# Recognition of a strand and its neighbouring helix in MYLIP-A

A site that sets a strand beside a helix poses two chemical problems: polar groups need hydrogen-bond partners as they lose water, and side chains need a complementary surface. A nanobody was designed against such a site on the zebrafish E3 ubiquitin-protein ligase MYLIP-A. All structures and binding effects came from computation, not experiment.

Target sequence: MLCHVTRPDAVVMEIEVDAKANGEDCLNKVCRKLGIIEVDYFGLQFSGSKGENLWLNLRNRISQQMDNLTPCRLRLRVKFFVEPHLILQEQTRHLFFMHVKEDLHRGHLRMCSEQAQELSALLAQAEFGDYNQNTAKYWYTELCGSEPNQTTINSIIAKHKALEGLSQASVEYQALQLVSSLEHYGVEWHWARDAEAQRLAIGVGPEGIAICRDDFSLVNRISYPIIQIATQSGKSVYLTVTKESSDSVVLLFKLISNRAASGLYRAITETHAFYRCDT

Starting nanobody: EVQLVESGGGVVQPGGSLRLSCAASGFYVSDNYLYWYRQAAGIERELIASITSGGSTNYVDSVKGRFTISRDNSENTMYLQMNSLRAEDTGLYYCTAEIQTYTFDEGSEYDYWGQGTLVTVSS

Numbering is sequential along each chain rather than by an antibody scheme, and every residue cited above 200 is the target's.

In the starting model, the binder's third complementarity-determining loop (CDR3) ran along target strand Gln228 to Ser233, pairing with its backbone through Gln100, Tyr102 and Phe104. Their side chains reached the helix bearing Tyr265 and His272. From CDR1 and CDR2, Asn32, Tyr33 and Ser53 met the patch around Ser233 and Asn258. Each variant was built on, and compared with, the best design so far, called the parent sequence.

## 1. Positions 100 and 104

With arginine in place of Gln100 and tyrosine in place of Phe104, both in CDR3, predicted affinity rose slightly. Arg100 kept the backbone pairing with target Gln232 but lost the side-chain hydrogen bond and lay near the like-charged Arg266. The more polar Tyr104 no longer touched Tyr224, Ala230 or Ile268. These losses left the gain unexplained, but both edits were carried forward.

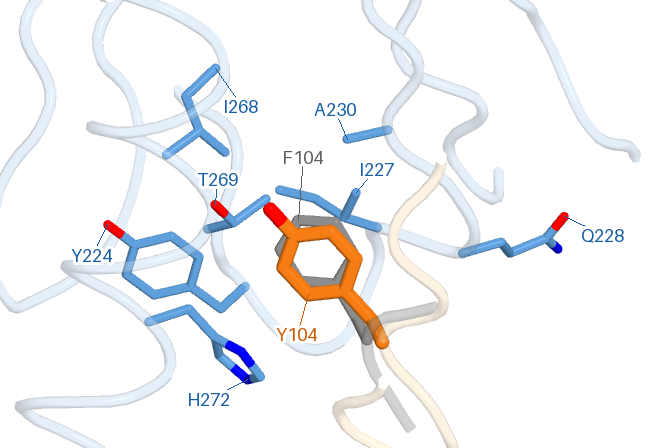
Tyrosine (orange) in place of Phe104 (gray), with target residues including Tyr224, Ile268 and His272 in blue. Throughout, dashed lines are the polar contacts of just the one model drawn; a bond that most other predictions lack is treated as absent in the text.

## 2. Positions 33, 101 and 102

Histidine in place of Tyr33, leucine in place of Thr101 and tryptophan in place of Tyr102 gave a variant predicted to bind far more weakly. In the parent sequence, Tyr33 rested on target Asn258, Thr101 hydrogen-bonded to Thr231, and Tyr102 lay against Tyr265 and Thr269. Leucine lacks a hydroxyl and tryptophan needs more room, but no reliable bound structure emerged to test either explanation.

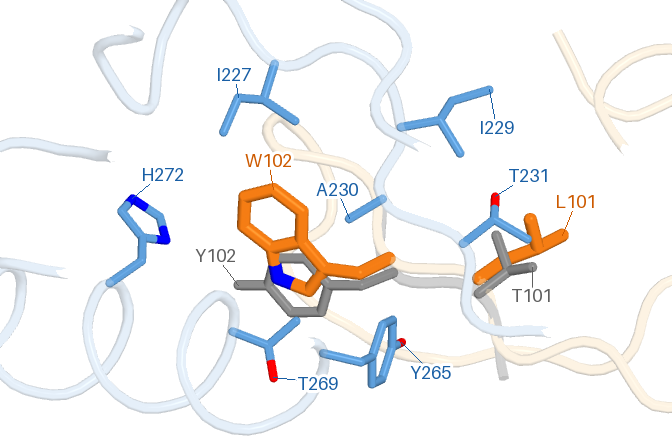
Tryptophan in place of Tyr102 and leucine in place of Thr101, with target Thr231, Tyr265 and Thr269.

## 3. Positions 100, 101 and 104

With isoleucine in place of Arg100 and leucine in place of both Thr101 and Tyr104, predicted affinity fell. Backbone pairing survived, but Leu101 exchanged the hydrogen bond to target Thr231 for nonpolar contact. Tyr33 and Ser53 also left Asn258 while CDR1 reached Tyr238, suggesting that the aliphatic side chains had together shifted the binder.

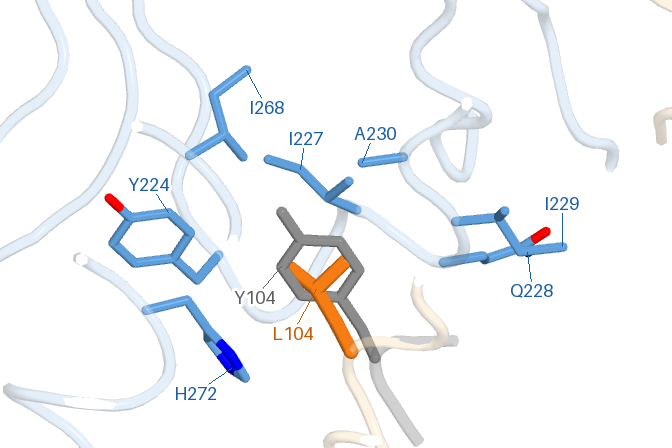
Leucine in place of Tyr104, near target Tyr224, Ile227 and His272.

## 4. Positions 28, 99 and 104

A variant with tryptophan in place of Tyr28, valine in place of Ile99 and phenylalanine in place of Tyr104 was predicted to bind slightly more tightly. Position 28 in CDR1 made no lasting contact, and valine, like isoleucine, rested on target Ser233. Phe104 recovered Tyr224, Ala230 and Ile268, plausibly because this largely nonpolar pocket suited a ring without a hydroxyl. All three edits entered the parent sequence.

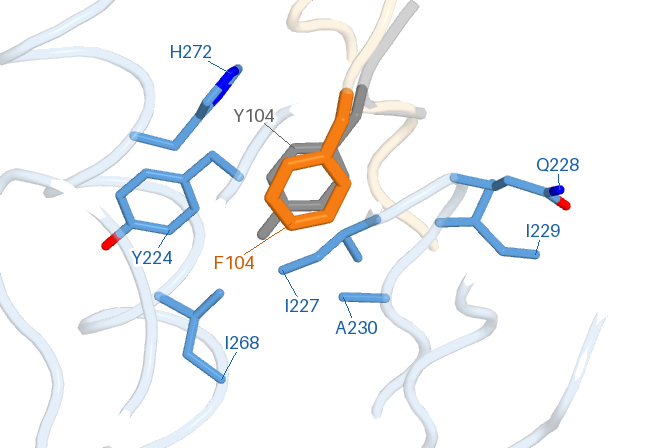
Phenylalanine in place of Tyr104, among target Tyr224, Ala230 and Ile268.

## 5. Positions 33 and 99

Asparagine in place of Tyr33 and glutamine in place of Val99 made predicted affinity fall sharply. The short Asn33 lost the ring's contact with target Asn258, and the hydrogen bonds from Asp31 and Ser53 to that residue also vanished. Gln99 reached Thr231 as well as Ser233, apparently too little to offset the loosening of CDR1 and CDR2.

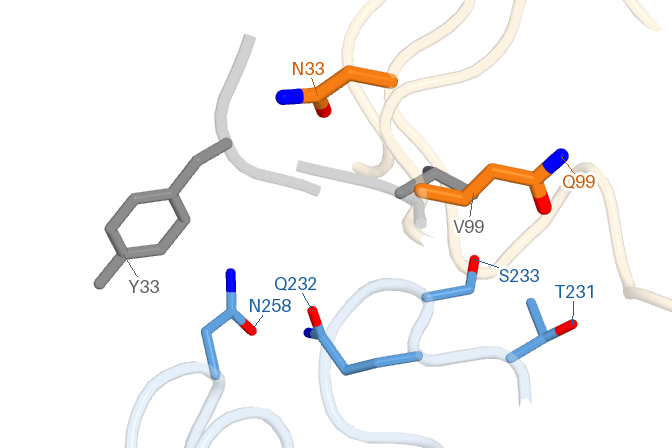
Glutamine in place of Val99 and asparagine in place of Tyr33, with target Thr231, Ser233 and Asn258.

## 6. Positions 28, 99 and 111

Glutamate in place of Trp28, isoleucine in place of Val99 and tyrosine in place of Asp111 left predicted affinity about the same. Positions 28 and 111 had no persistent target contact before or after, and Ile99 still met Ser233. The salt bridge from binder Glu109 to Arg266 disappeared without evident net cost. The parent sequence stood.

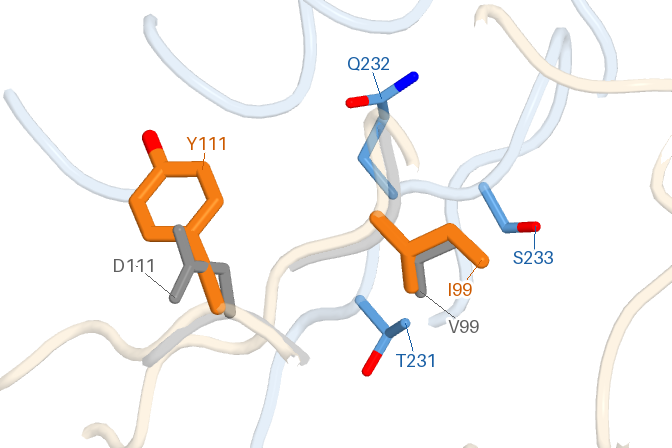
Isoleucine in place of Val99 and tyrosine in place of Asp111, with target Thr231 to Ser233.

## 7. Positions 28, 52 and 99

With threonine in place of Trp28, tyrosine in place of Thr52 and phenylalanine in place of Val99, predicted affinity hardly moved. Neither Thr28 nor Tyr52, in CDR2, engaged the target. The larger Phe99 extended to Thr231, while binder Thr101 lost its hydrogen bond there, possibly an even exchange. The edits were not kept.

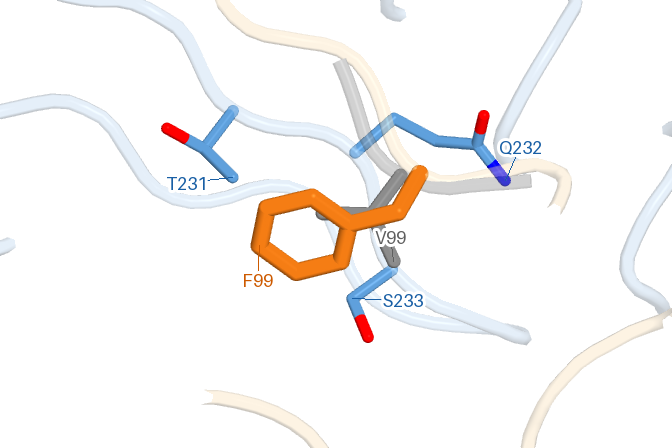
Phenylalanine in place of Val99, beside target Thr231 and Ser233.

## 8. Positions 28, 99 and 103

Histidine in place of Trp28, isoleucine in place of Val99 and glutamate in place of Thr103 produced a variant predicted to bind more tightly. His28 found no steady partner, while Ile99 and Glu103 lay on target Ser233 and Ile229 as their predecessors had. The contacts did not account for the gain. This variant became the parent sequence.

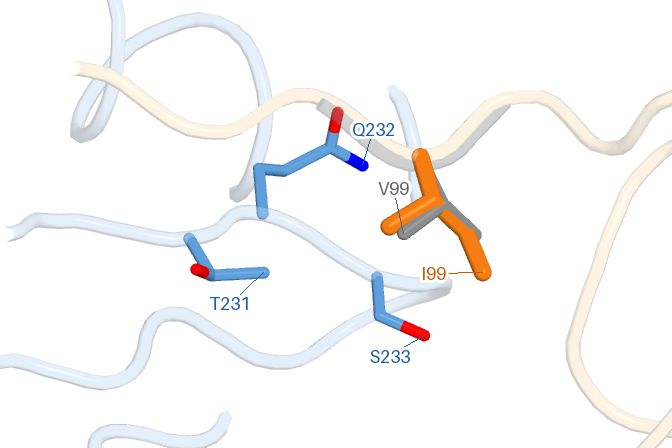
Isoleucine in place of Val99, beside target Gln232 and Ser233.

## 9. Positions 28, 103 and 105

With threonine in place of both His28 and Glu103, and proline in place of Asp105, predicted affinity probably fell. Asp105 had only grazed target Arg276, whereas the backbone of Pro105 hydrogen-bonded to it. However, Phe104 lost Tyr224 and Thr101 lost Ile229. Proline restricts the backbone and may have altered how CDR3 sat.

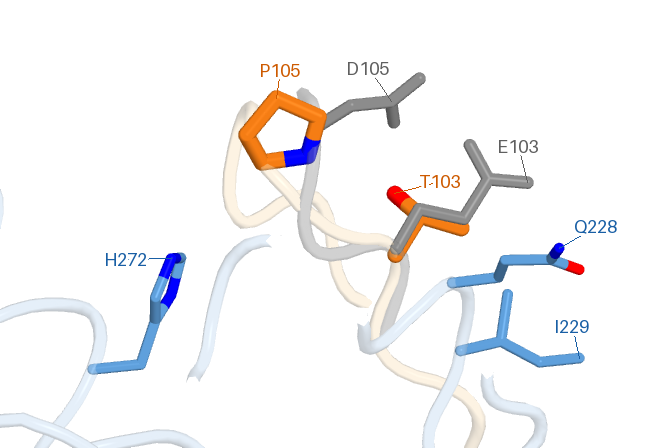
Threonine in place of Glu103 and proline in place of Asp105, with target Gln228, Ile229 and His272.

## 10. Positions 28, 31 and 103

The variant carrying threonine in place of His28, tyrosine in place of Asp31 and valine in place of Glu103 was predicted to bind more weakly. Tyr31 kept the CDR1 backbone bond to target Asn258, and Val103 still touched Ile229. Two negative charges were gone, but the contacts showed no cause for the decline.

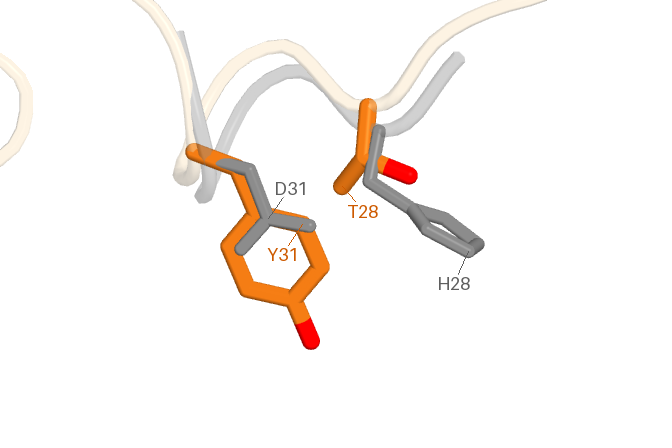
Tyrosine in place of Asp31 and threonine in place of His28, with no target residue near enough to draw.

## 11. Positions 28, 98 and 103

Glutamate in place of His28, tyrosine in place of Glu98 and threonine in place of Glu103 left predicted affinity essentially unchanged. Near the start of CDR3, Tyr98 settled against target Gln232, which glutamate had scarcely reached. Arg100 gained a hydrogen bond to Ser262 while Asp31 lost its bond to Asn258, perhaps balancing out. The parent sequence was retained.

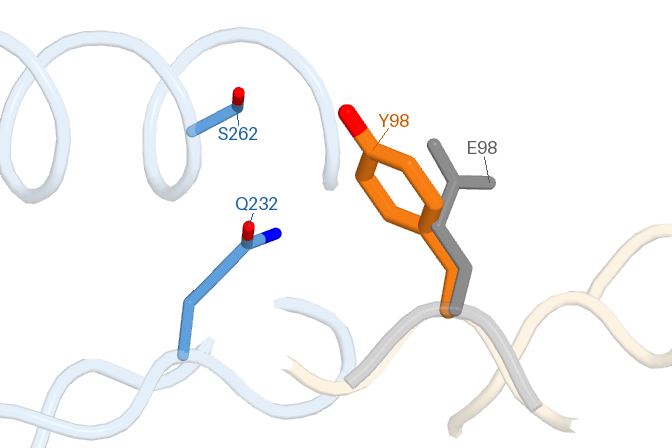
Tyrosine in place of Glu98, with target Gln232 and Ser262.

## 12. Positions 103 and 109

With leucine in place of Glu103 and methionine in place of Glu109, predicted affinity fell steeply, and no dependable complex was modelled. In the parent's CDR3, Glu103 had touched target Ile229, while Glu109 had hydrogen-bonded to Tyr265 and formed a salt bridge with Arg266. Methionine could replace neither polar interaction, a plausible cause that the paired edits did not isolate.

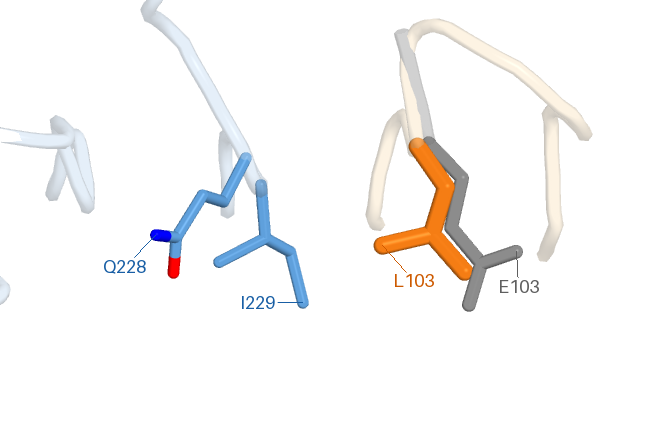
Leucine in place of Glu103, with target Gln228 and Ile229.

## 13. Positions 32 and 104

Histidine in place of Asn32 and glutamine in place of Phe104 gave a variant predicted to bind more weakly. His32 preserved the hydrogen bonds to target Ser233 and Gly234. Gln104 bonded to the backbone of Pro225 and Ile227 but gave up much of the ring's packing, and Tyr102 lost His272. New polar bonds seemed a poor substitute for nonpolar burial.

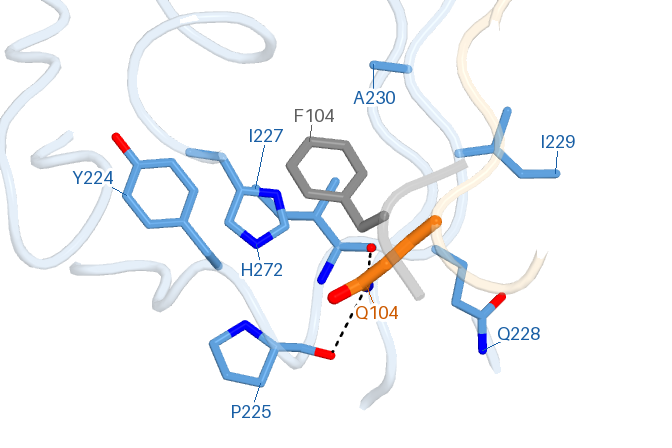
Glutamine in place of Phe104, near target Pro225, Ile227 and His272.

## 14. Positions 28, 98 and 103

With threonine in place of both His28 and Glu103, and aspartate in place of Glu98, predicted affinity rose. Glu98 had only brushed target Gln232. Asp98, one methylene shorter, hydrogen-bonded to Asn258 and, through its backbone, to Gln232 and Gly234, although Asn32 lost its own bond to Gly234. Contacts at 28 and 103 were unchanged, making aspartate the likeliest contributor, though it was not tested alone. All three edits were carried forward.

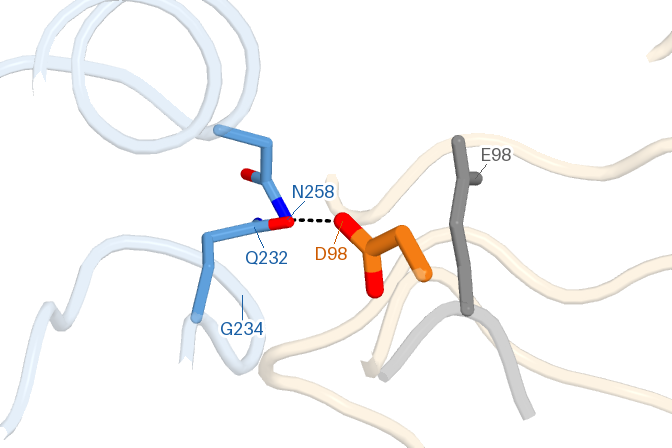
Aspartate in place of Glu98, with target Gln232, Gly234 and Asn258.

## 15. Positions 99 and 104

Glutamate in place of Ile99 and isoleucine in place of Phe104 lowered predicted affinity. Glu99 gained a hydrogen bond to target Ser233 as Asn32 lost one, and Asp31 and Ser53 released Asn258. Ile104 missed Tyr224, Ile229, Ala230 and Ile268, suggesting that a smaller, branched side chain could not fill the space as a ring did.

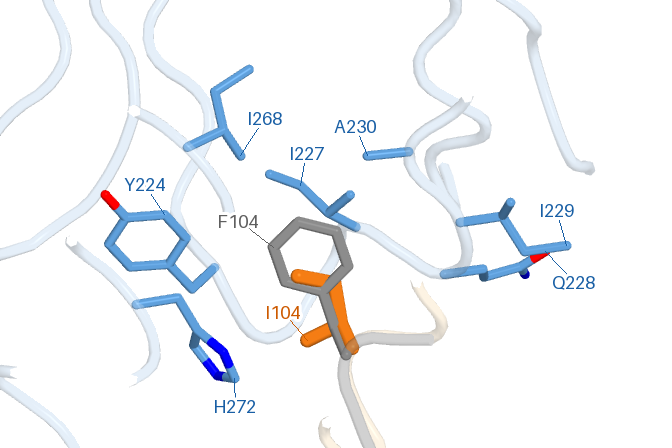
Isoleucine in place of Phe104, with target Tyr224, Ile227, Ile268 and His272.

## 16. Positions 29 and 32

With phenylalanine in place of Val29 and tyrosine in place of Asn32, the nanobody was predicted to bind far more weakly. Position 29 made no steady contact, and Tyr32 still hydrogen-bonded to target Ser233. Yet Asp31 and Ser53 lost their bonds to Asn258, though Tyr33 gained one, and Asp98 lost its bond to Gln232. The added bulk may have reshaped CDR1.

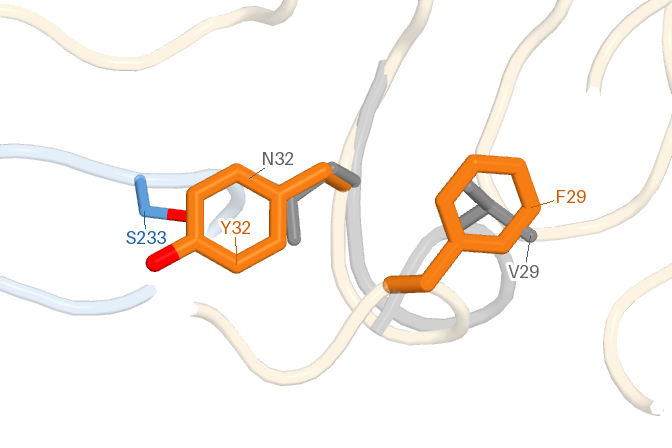
Tyrosine in place of Asn32 and phenylalanine in place of Val29, with target Ser233 and the old binder overlaid on the new pose.

## 17. Positions 102 and 103

Methionine in place of Tyr102 and lysine in place of Thr103 left predicted affinity about level. Met102 lost target His272 but kept the backbone bonds and the packing against Tyr265 and Thr269, so a ring appeared dispensable here. Lys103 left Ile229 and only skimmed Gln228. Neither edit was adopted.

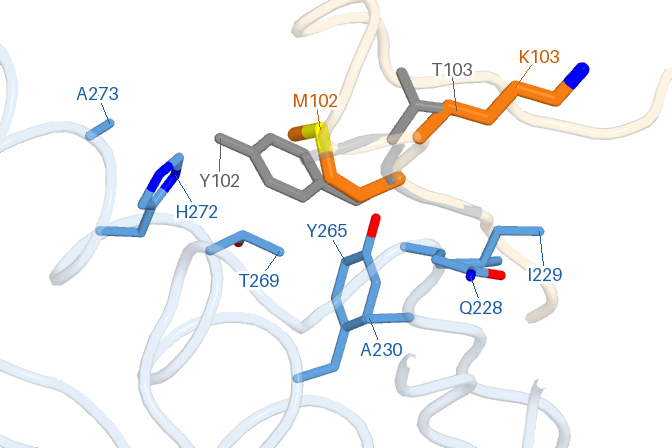
Methionine in place of Tyr102 and lysine in place of Thr103, with target Ile229, Tyr265, Thr269 and His272.

## The resulting design

Variant 14 was best overall and was predicted to bind far more tightly than the starting nanobody. Its net edits were threonine in place of Tyr28, aspartate in place of Glu98 and arginine in place of Gln100.

Final sequence: EVQLVESGGGVVQPGGSLRLSCAASGFTVSDNYLYWYRQAAGIERELIASITSGGSTNYVDSVKGRFTISRDNSENTMYLQMNSLRAEDTGLYYCTADIRTYTFDEGSEYDYWGQGTLVTVSS

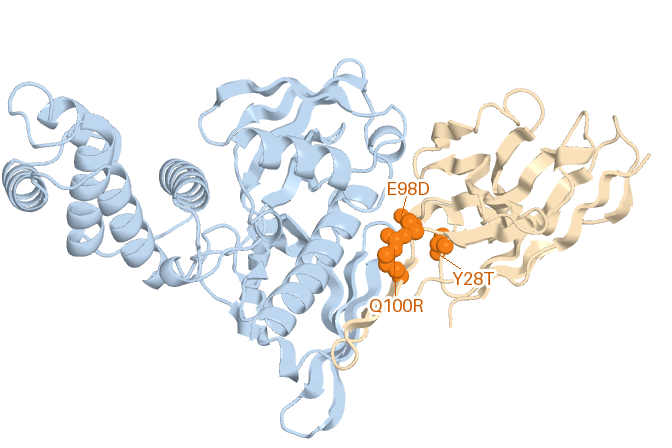
The final complex, with the target pale blue, the binder pale orange and side chains differing from the start as orange spheres.

The predictions favored a CDR3 whose backbone paired with the target strand at binder positions 100, 102 and 104. Phenylalanine at 104 packed most fully between strand and helix, while 102 accepted tyrosine or methionine. Around this core they favored polar partners: a short carboxylate at 98 for target Asn258, a hydroxyl at 101 for Thr231, and glutamate at 109 facing Tyr265 and Arg266. Binder Asp31, Asn32, Tyr33 and Ser53 held the patch around Ser233 and Asn258. Position 28 tolerated varied chemistry, and 99 took nonpolar side chains of several sizes.

Although edits always came in groups, the predictions argued against smaller or amide side chains at 104, leucine at 101, removing the Tyr33 ring, aromatic bulk at both 29 and 32, and nonpolar replacements at both 103 and 109. Every variant seen to lose the bond from binder Ser53 to target Asn258 was predicted to bind more weakly, whatever contacts it gained elsewhere.